Tuning a minibinder against a tRNA-splicing endonuclease

The target is the tRNA-splicing endonuclease (endA) from Methanosarcina mazei.

Target sequence: MNLLKTQLKGDRVLAGKEAVAELYKTGYFGRPKDDGLELSLVEAAYLQSRGKLDIELEGKLLGFRAFFEQASLRQQNFELKYIVYKDLKERGYYVQPSAADFRVYPRGSHPGKSAAKIFVHVLSERQPLSVKLLQESVASAENVHKQFILAVVDEESDLTFYEIKSASPKGEMPEPFPAVKADATFLEDRVIAWDAEASGALYSRGFYGKMLDPERLQLSLVESLYLFSRGVIVVRDRKGKIFSFDEFVEKASEIEGSFLRKYSAYKALRDSGHVVKTGFKFGTHFRVYRKVESIEKIPHSEYLVNVIPEDYEFRLPVMSGAVRLANSVRKRMLFAVEKGEEVEYLDIGRVKM

Starting minibinder, 81 residues: SPEVQEEIQKLLKEIQDLAKRAQEMGDPRAARLVQYLARWIKELLERLLETGDELLLELAKQMIKRLEQRVKQLEQQAEEG

Predicted structure:
């Protein structure tokens, strides 16, 4: 019994009309054309590996190695795309190769039943990932109500899948404190609020800072600037001179790298009703609570947050480490992207396909 | 109060003008600093409208004055560089 004969042309593999019935109608491989079936290079390699077709180039039959080498020359990242395609097919998915890597149907669905619901983008762990490109890709998928998945191929060809979504986290904390102008002093690398009543209220109801003793409150620099900007505290130097806002920012920026960027995310999260604390113990900028009712019953924080500029490029091993750590402590990992005066969030989590 | 609301609108226009001057300097760090200061003052004025606390108005005026001095300083530095 002869295998289907096909021709490698450009970045496609062309098969005759008989392939439509044998490959397309049985498995939804390729794209039907007037004179036959057009296969992508990954589909052709997969089908050749399964003994379903032969591939010729200029009259010469290509074995799997020869075809694979030709495909590698003709398509960027062909090897990575083949690894991901083969894995998804072996898991039982219907997969349509496209210019944006893969469109994938959920389990129990196929092209004849519904639209593809999943977009998969393929990267090596060694490749940088632009945050701007990622945001555009996620937005494009979400605009048509599709899930966006990043498939990362490591050096041993093992796969890790990440779901990436835009997020709009909203908390449930009540309105902020009134502008009481409580006295505070900038000392070394933090701020101390001196008034016992204000400090107690900020700690026990606002969940700001940490009590130094029963009467005095230690505040971080982002906490201090937030409270100062709302008139809740007045910050003085050691000689009693009141800081201006720009003097505070200047001093804080000498102490803490990327202070204004971190503050923008801190402010955005607090303004949207969250409790925000340092994420230092988790290697992140912040840990974030949707709601805290009392200091005696502090729930687990819901998010870990890192703040990044809009021109950021992920190093995938670093991204993977952050996502894995958040998962190990049962939290979601958010990346707060500073875009001018606004902050946009990416929720990145590992998923099983 | 109508008089306080009119004063707030005047202050908001002053902040907008200062932010425009900072962007025209072509220094991204200076423009960003002025944007944060301007946003902070706008929020302080919104708290004034909510609470009626006239001390917030005086604080906002002090901050706008210092913001203007800072913008002038940054403009002078940009002209030297």
């Amino acid at each position: 019994m002869n295998l289907l004969k096909t021709q490698l042309k450009g970045d496609r593999v062309l098969a005759g009309k008989e392939a439509v019935a044998e490959l397309y109608k049985t498995g939804y491989f390729g794209r039907p054309k007037d004179d036959g079936l057009e296969l992508s290079l990954v589909e052709a390699a997969y089908l050749q590996s399964r003994g379903k077709l032969d591939i010729e180039l200029e009259g010469k039959l290509l074995g799997f190695r020869a075809f694979f080498e030709q495909a590698s020359l003709r398509q960027q990242n062909f090897e990575l795309k083949y690894i991901v395609y083969k894995d998804l097919k072996e898991r039982g998915y219907y997969v349509q190769p496209s210019a944006a890597d893969f469109r994938v149907y959920p389990r129990g669905s196929h092209p004849g039943k519904s639209a593809a619901k999943i977009f998969v983008h393929v990267l090596s762990e060694r490749q940088p990932l632009s945050v701007k490109l990622l945001q555009e890709s996620v937005a494009s998928a979400e605009n048509v109500h599709k899930q966006f998945i990043l498939a990362v191929v490591d050096e041993e060809s093992d796969l890790t899948f990440y779901e990436i979504k835009s997020a709009s986290p909203k908390g449930e904390m009540p309105e902020p404190f009134p502008a009481v102008k409580a006295d505070a002093t900038f000392l070394e690398d933090r701020v101390i609020a001196w008034d016992a009543e204000a400090s107690g209220a900020l700690y026990s109801r606002g969940f700001y800072g940490k009590m130094l003793d029963p009467e005095r409150l230690q505040l971080s620099l982002v906490e201090s600037l937030y409270l100062f900007s709302r008139g809740v505290i007045v910050v003085r130097d050691r000689k009693g001179k009141i800081f201006s806002f720009d003097e505070f920012v200047e001093k804080a920026s000498e102490i803490e790298g990327s202070f204004l960027r971190k503050y923008s995310a801190y402010k955005a999260l607090r303004d949207s009703g969250h409790v925000v604390k340092t994420g230092f113990k988790f290697g992140t900028h912040f840990r974030v609570y949707r709601k805290v009712e009392s200091i005696e019953k502090i729930p687990h924080s819901e998010y870990l947050v890192n703040v990044i500029p809009e021109d950021y490029e992920f190093r995938l091993p670093v991204m993977s480490g952050a996502v894995r750590l958040a998962n190990s402590v049962r939290k979601r990992m958010l990346f707060a992207v500073e875009k001018g005066e606004e902050v946009e969030y990416l929720d990145i989590g590992r998923v099983k396909m | 109060s109508p008089e306080v609301q009119e004063e707030i609108q005047k202050l908001l226009k002053e902040i907008q003008d200062l932010a425009k001057r900072a962007q025209e300097m072509g220094d991204p760090r200076a423009a960003r600093l002025v944007q944060y200061l301007a946003r902070w003052i706008k929020e302080l004025l919104e708290r004034l409208l909510e609470t009626g606390d006239e001390l917030l108005l005086e604080l906002a005026k002090q901050m706008i004055k210092r913001l203007e001095q800072r913008v002038k300083q940054l403009e002078q530095q940009a002209e030297e560089g």

Every structure and effect described here is computed rather than measured, and comes from comparing predicted models of the interface.

The first variant is Y36W/W40M/E43Y, all in the binder's second helix, and there is reason to expect that it makes binding neither stronger nor weaker. The starting design, our baseline, has no reliable placement on the target. Shuffling its bulky side chains and removing a negative charge does not give it one, so the mutations are dropped.

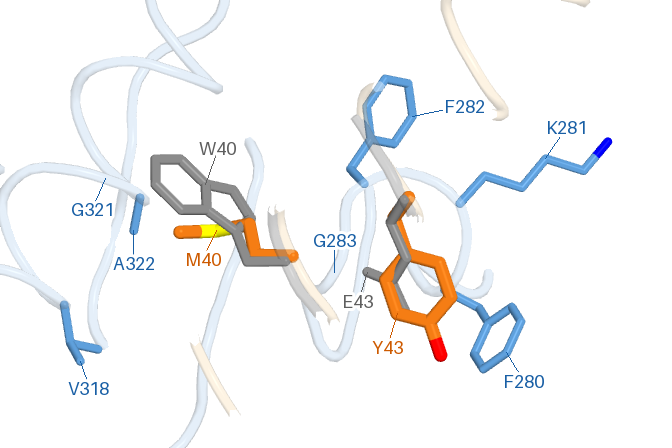
W40M and E43Y near target F280, K281 and F282, with the old binder overlaid on the new pose, old side chains in gray, new ones in orange and target residues in blue. In every panel, a dashed line is a polar contact in that particular model; some don't hold up in repeat predictions, and the text doesn't count them.

The E43W/L56I variant is predicted to leave the binder just as poorly able to bind. It puts a large aromatic ring on helix 2 and reshapes a hydrophobic side chain on helix 3, but no trustworthy interface appears. The starting design remains the baseline.

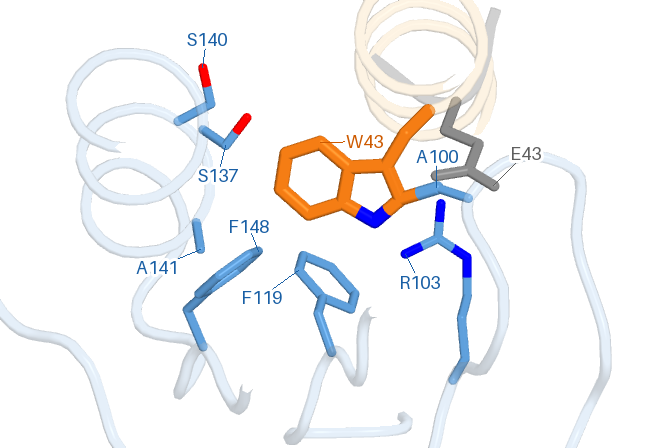
E43W near target R103, F119 and F148, with the old binder overlaid on the new pose.

Y36H/L37K/W40Y makes predicted binding no different. This stretch of helix 2 becomes more polar and gains a positive charge, yet the binder's position stays too uncertain to read contacts from. None of the mutations is kept.

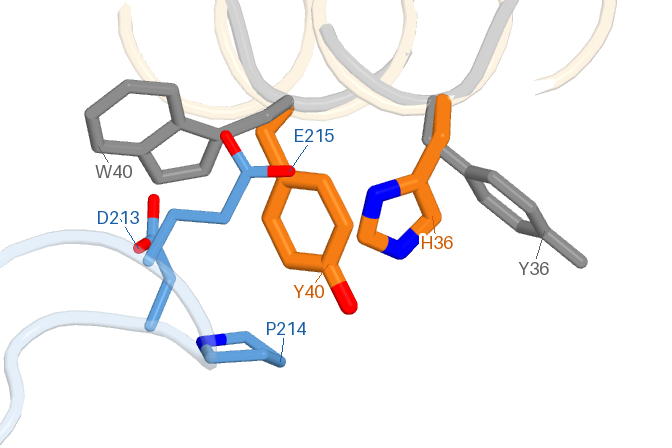
W40Y and Y36H near target D213, P214 and E215, with the old binder overlaid on the new pose.

Introducing R47K/E50Y leaves the expected affinity as poor as before. Farther along helix 2, one positive side chain replaces another and an acid gives way to an aromatic ring. The binder still finds no definite site, and the baseline stands.

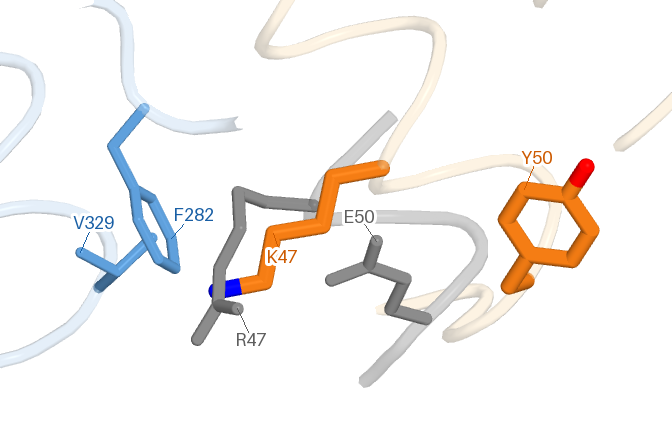
R47K and E50Y near target F282 and V329, with the old binder overlaid on the new pose.

The short version for E43Y/R47F: likely no change in predicted binding. Two charged residues a turn apart on helix 2 become aromatic. That could in principle create a sticky patch, but no convincing complex results, and the pair is set aside.

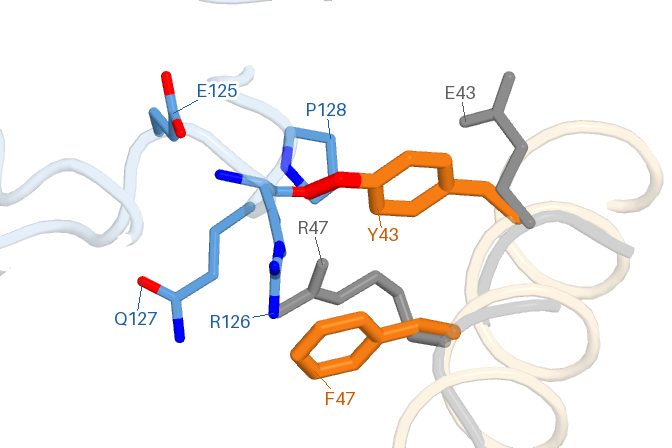
E43Y and R47F near target E125, R126, Q127 and P128, with the old binder overlaid on the new pose.

Here's my read on Y36F/W40N/E43W/L44F: probably a large gain in predicted affinity. Where there was no dependable interface, helix 2 now lies against the target. Binder F36 nestles among target L225, V249, L260 and Y263, a largely hydrophobic cluster that suits a ring without tyrosine's hydroxyl. Binder N40 hydrogen bonds to target S229 and Y263 and rests against F245, while binder W43 leans on target Y263 and K267. Binder F44 meets target S229, G231 and F245, and forms a backbone-to-backbone hydrogen bond with S229.

The four positions run along one face of the helix, which plausibly now matches the target's shape. They change together, so none can take the credit alone. This variant becomes the baseline.

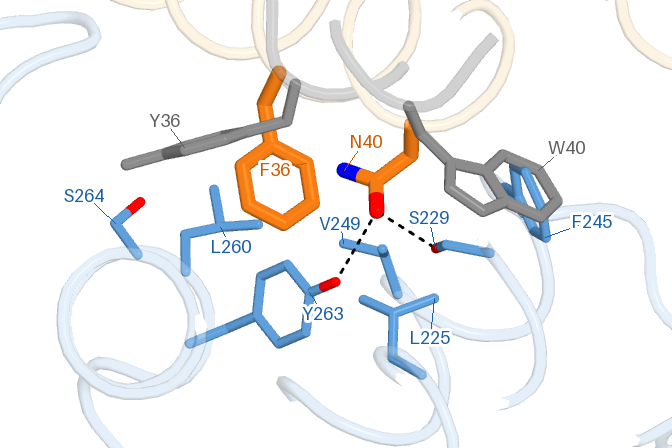
W40N and Y36F among target L225, S229, F245, V249, L260 and Y263.

For W43E/M63F, there is reason to expect stronger binding. Binder position 43 returns to glutamate, trading its packing against target Y263 and K267 for a salt bridge with K267. On helix 3, F63 keeps the methionine's contacts with target S244 and F245 and also reaches F228.

Elsewhere, binder R32 and L37 settle against target L260 and V249 respectively, and binder R39 hydrogen bonds to the backbone of target E341. Binder N40 loses its hydrogen bonds, suggesting they are dispensable, and binder F44 loses its packing with target S229. The charge pairing, the broader packing or both may explain the gain. Both mutations carry forward.

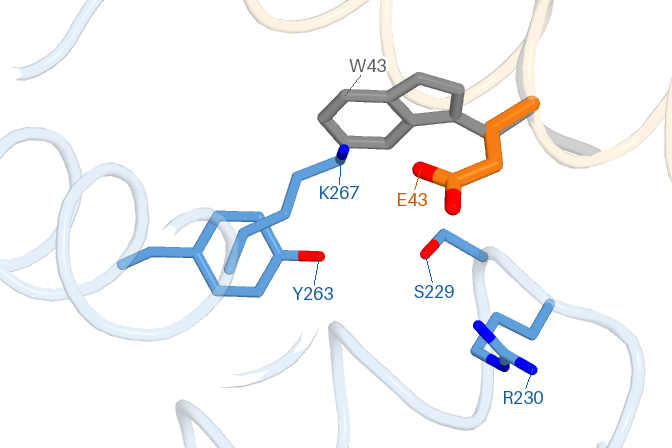
W43E beside target S229, R230, Y263 and K267.

The N40A/E43L variant is predicted to leave the binder far less able to bind. The small binder A40 still touches target F245 but no longer S229. Binder L43 only grazes target S229 and K267, and cannot form the salt bridge. Binder R32 and L37 also lose their packing, and a new salt bridge from binder R39 to target E341 apparently does not compensate. Too little bulk at 40 and the missing charge at 43 are both plausible causes. The baseline is unchanged.

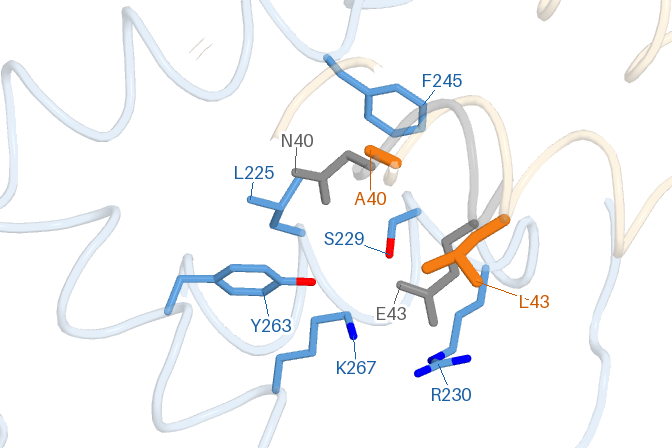
N40A and E43L among target S229, F245, Y263 and K267.

F36I/F44N/D53W makes modelled binding much weaker, and the binder no longer has a reliable placement. In the baseline, binder F36 occupies the hydrophobic cluster, binder F44 lies against target F245, and D53 in a binder loop forms a salt bridge with target K181. The variant removes both rings and the charge at once, so it cannot tell us which matters most. All three mutations are discarded.

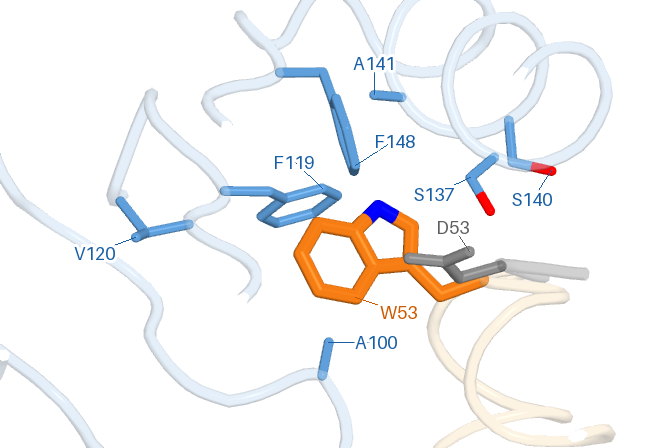
D53W near target F119, V120 and F148, with the old binder overlaid on the new pose.

Introducing M25L/N40I/E50Y/L67M increases the predicted affinity. Of these binder positions, only 40 consistently touches the target. Asparagine there sits against target S229 and F245, whereas isoleucine sits against L225 and F245, a natural match for a branched hydrocarbon. Binder D53 and L56 gain packing with target K181. Binder F44 regains packing with target S229 but loses its backbone hydrogen bond and its contact with G231, and binder R66 stops packing against target S244.

N40I is the tempting explanation, but the other mutations, one on each helix, could act through the binder's fold. All four join the baseline.

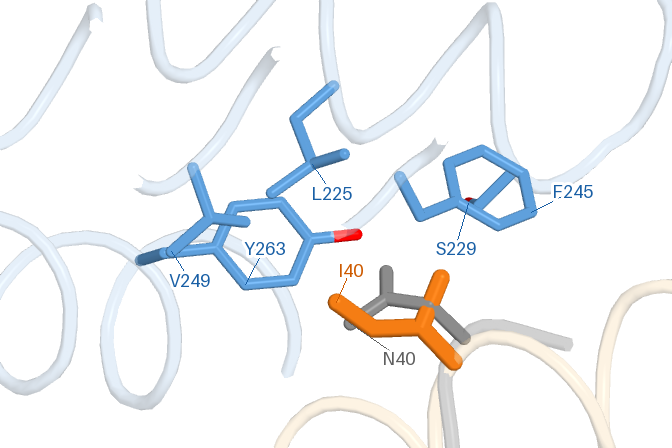
N40I among target L225, S229, F245, V249 and Y263.

The short version for V4I/Q35R/T51Y: likely no change in computed binding. Binder position 4, on helix 1, stays out of the interface. On helix 2, two positions with no lasting contacts acquire some: R35 forms a salt bridge with target E341, and Y51 lies against target P178 and A179. These additions bring no evident benefit, and the variant is not kept.

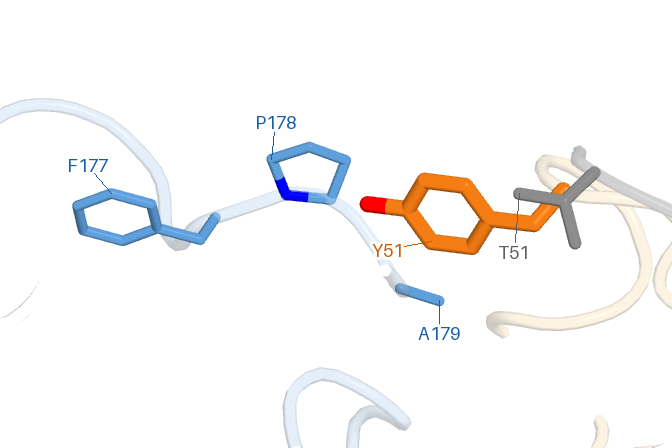
T51Y beside target F177, P178 and A179.

Here's my read on T51Y alone: probably no real difference in predicted affinity. The tyrosine again reaches target P178 and A179, which the threonine does not. Binder R47 adds a hydrogen bond to the backbone of target R230, and binder R66 packs against target D246. Covering this bit of the target seems to be worth little, so the baseline keeps T51.

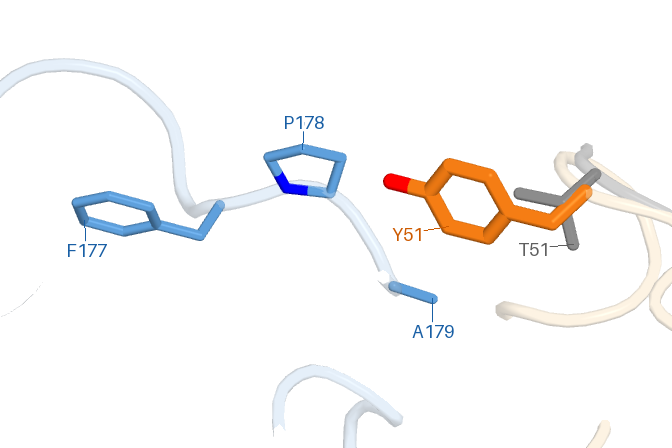
The single mutation T51Y with target F177, P178 and A179.

With Q5E/Q35R, there is reason to expect binding that is neither stronger nor weaker. Neither binder position, 5 on helix 1 or 35 on helix 2, holds a contact before or after, which suggests that the earlier R35 salt bridge is not a dependable one. This time binder R39 pairs with target E341. Binder R47 bonds to the backbone of target R230, while binder R70 loses a salt bridge with target D246. The baseline stays.

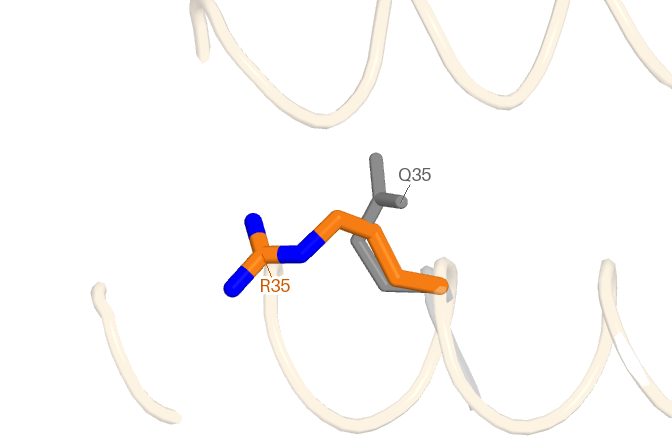
Q35R, with no target residue close enough to be drawn.

The R32V/L56E variant is expected to leave the binder much less able to bind, and its position on the target becomes uncertain. In the baseline, R32 on helix 2 lies against target L260 and forms a salt bridge with E338, despite the nearby positive charge of target R261. Valine has neither that reach nor that charge. On helix 3, L56 packs against target K181. A glutamate might seem a good partner for that lysine, but it also gives up hydrophobic surface. Either mutation could be responsible, and neither is kept.

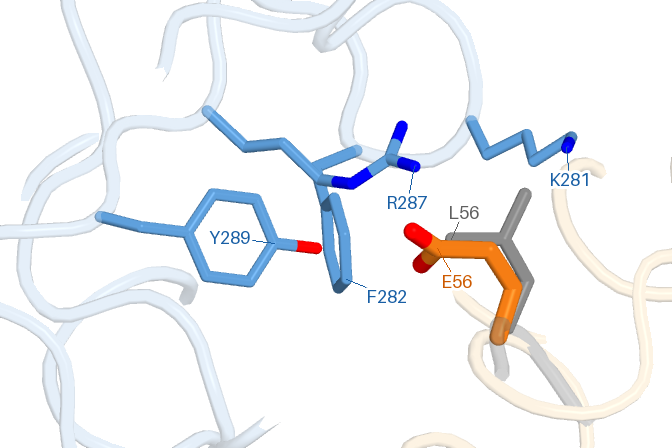
L56E near target K281, F282, R287 and Y289, with the old binder overlaid on the new pose.

R39M/L49M/Q73R makes predicted binding slightly stronger. On helix 2, R39 rests against target E341, whereas its replacement only brushes target Y263. Binder positions 49 on helix 2 and 73 on helix 3 make no sustained contact either way. New packing appears between binder E43 and target R230, and between binder R66 and target D246. Removing a positive charge in the neighborhood of target K267 may help, but the contacts do not clearly explain this small gain. The variant becomes the baseline.

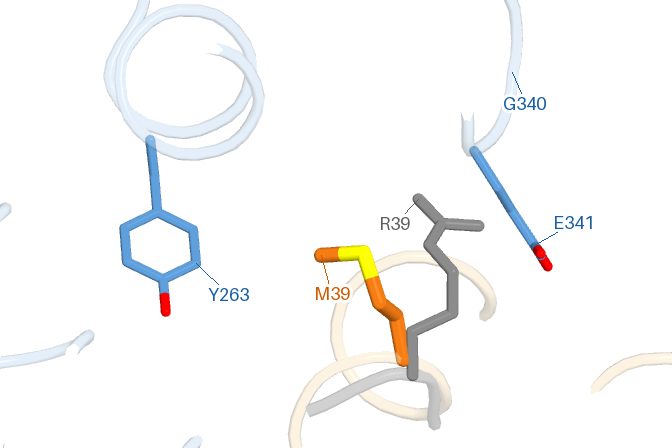
R39M near target Y263, G340 and E341.

Introducing M67L slightly increases the computed affinity. This restores the starting leucine on helix 3, where neither side chain steadily touches the target. The only contact change is a lost salt bridge between binder R70 and target E250, which does not explain an improvement. A subtle effect on the binder's own packing is possible. L67 carries forward.

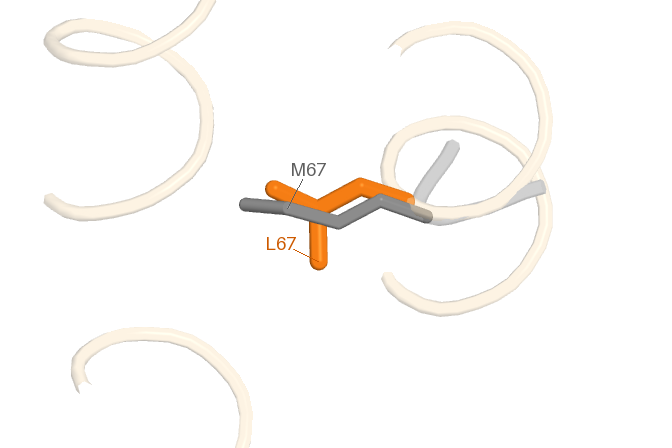
M67L, with no target residue close enough to be drawn.

The short version for M39E: likely no change in modelled binding. In the current baseline, M39 on helix 2 lies against target K267, while the glutamate ends up near the like charge of target E341. Binder Q35 gains a hydrogen bond and packing with E341, binder R47 trades a hydrogen bond to the backbone of target F177 for packing against P176, and binder R32 slips off target L260. These shifts may roughly cancel, and M39 stays.

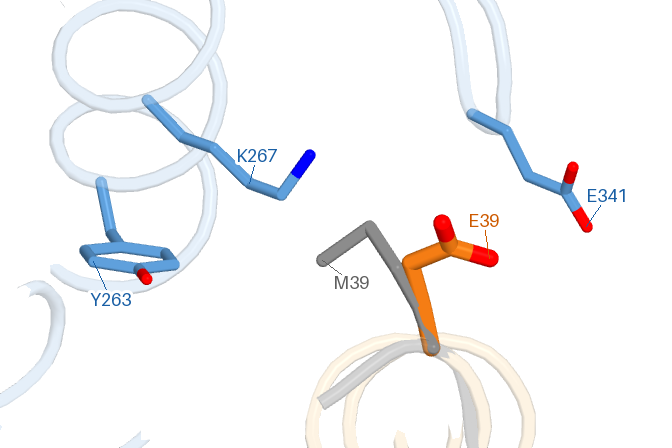
M39E near target Y263, K267 and E341.

The best design overall is the baseline reached with M67L. It differs from the start by M25L/Y36F/R39M/W40I/L44F/L49M/E50Y/M63F/Q73R and is predicted to bind far better, with a confidently modelled interface.

Final sequence: SPEVQEEIQKLLKEIQDLAKRAQELGDPRAARLVQFLAMIIKEFLERLMYTGDELLLELAKQFIKRLEQRVKRLEQQAEEG

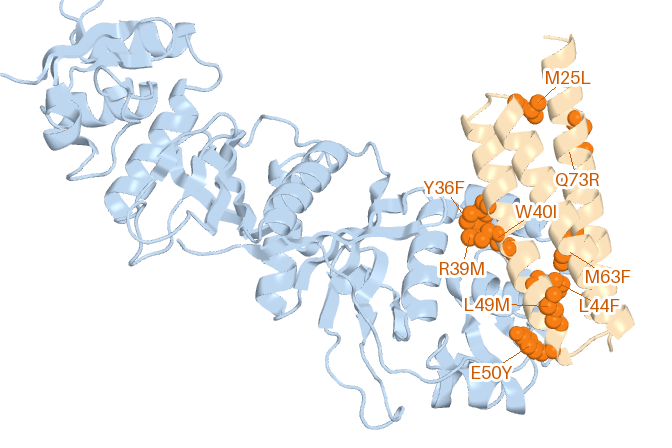
The whole final complex, with the target in pale blue, the binder in pale orange and side chains that differ from the start as orange spheres.

Against this target, the predictions favor a hydrophobic stripe along binder helix 2, supported by helix 3. Phenylalanine at binder position 36 fits among target L225, V249, L260 and Y263. Target F245 is the other focus, surrounded by binder L37, I40, I41, F44 and F63. The best combination has aromatic rings at 36, 44 and 63 and a medium-sized hydrophobic side chain at 40, although each arrived alongside other mutations.

Around that core, the favored design pairs opposite charges: binder E43 with target R230 and K267, binder R32 with target E338, binder D53 with target K181, and binder R66 with target D246 and E247. Binder R47 hydrogen bonds to the target's backbone, and binder L56 and L59 pack against target K181 and I242 respectively.

The predictions argue against combinations that strip these features from the binder: shrinking 40 while neutralizing 43, removing the rings at 36 and 44 along with the acid at 53, or replacing R32 and L56 together. Binder position 39 accepts methionine or glutamate about equally, and extra contacts from arginine at 35 or tyrosine at 51 bring no predicted gain. Preserving the hydrophobic core and its neighboring charge pairs appears to count for more than adding contacts at the edges.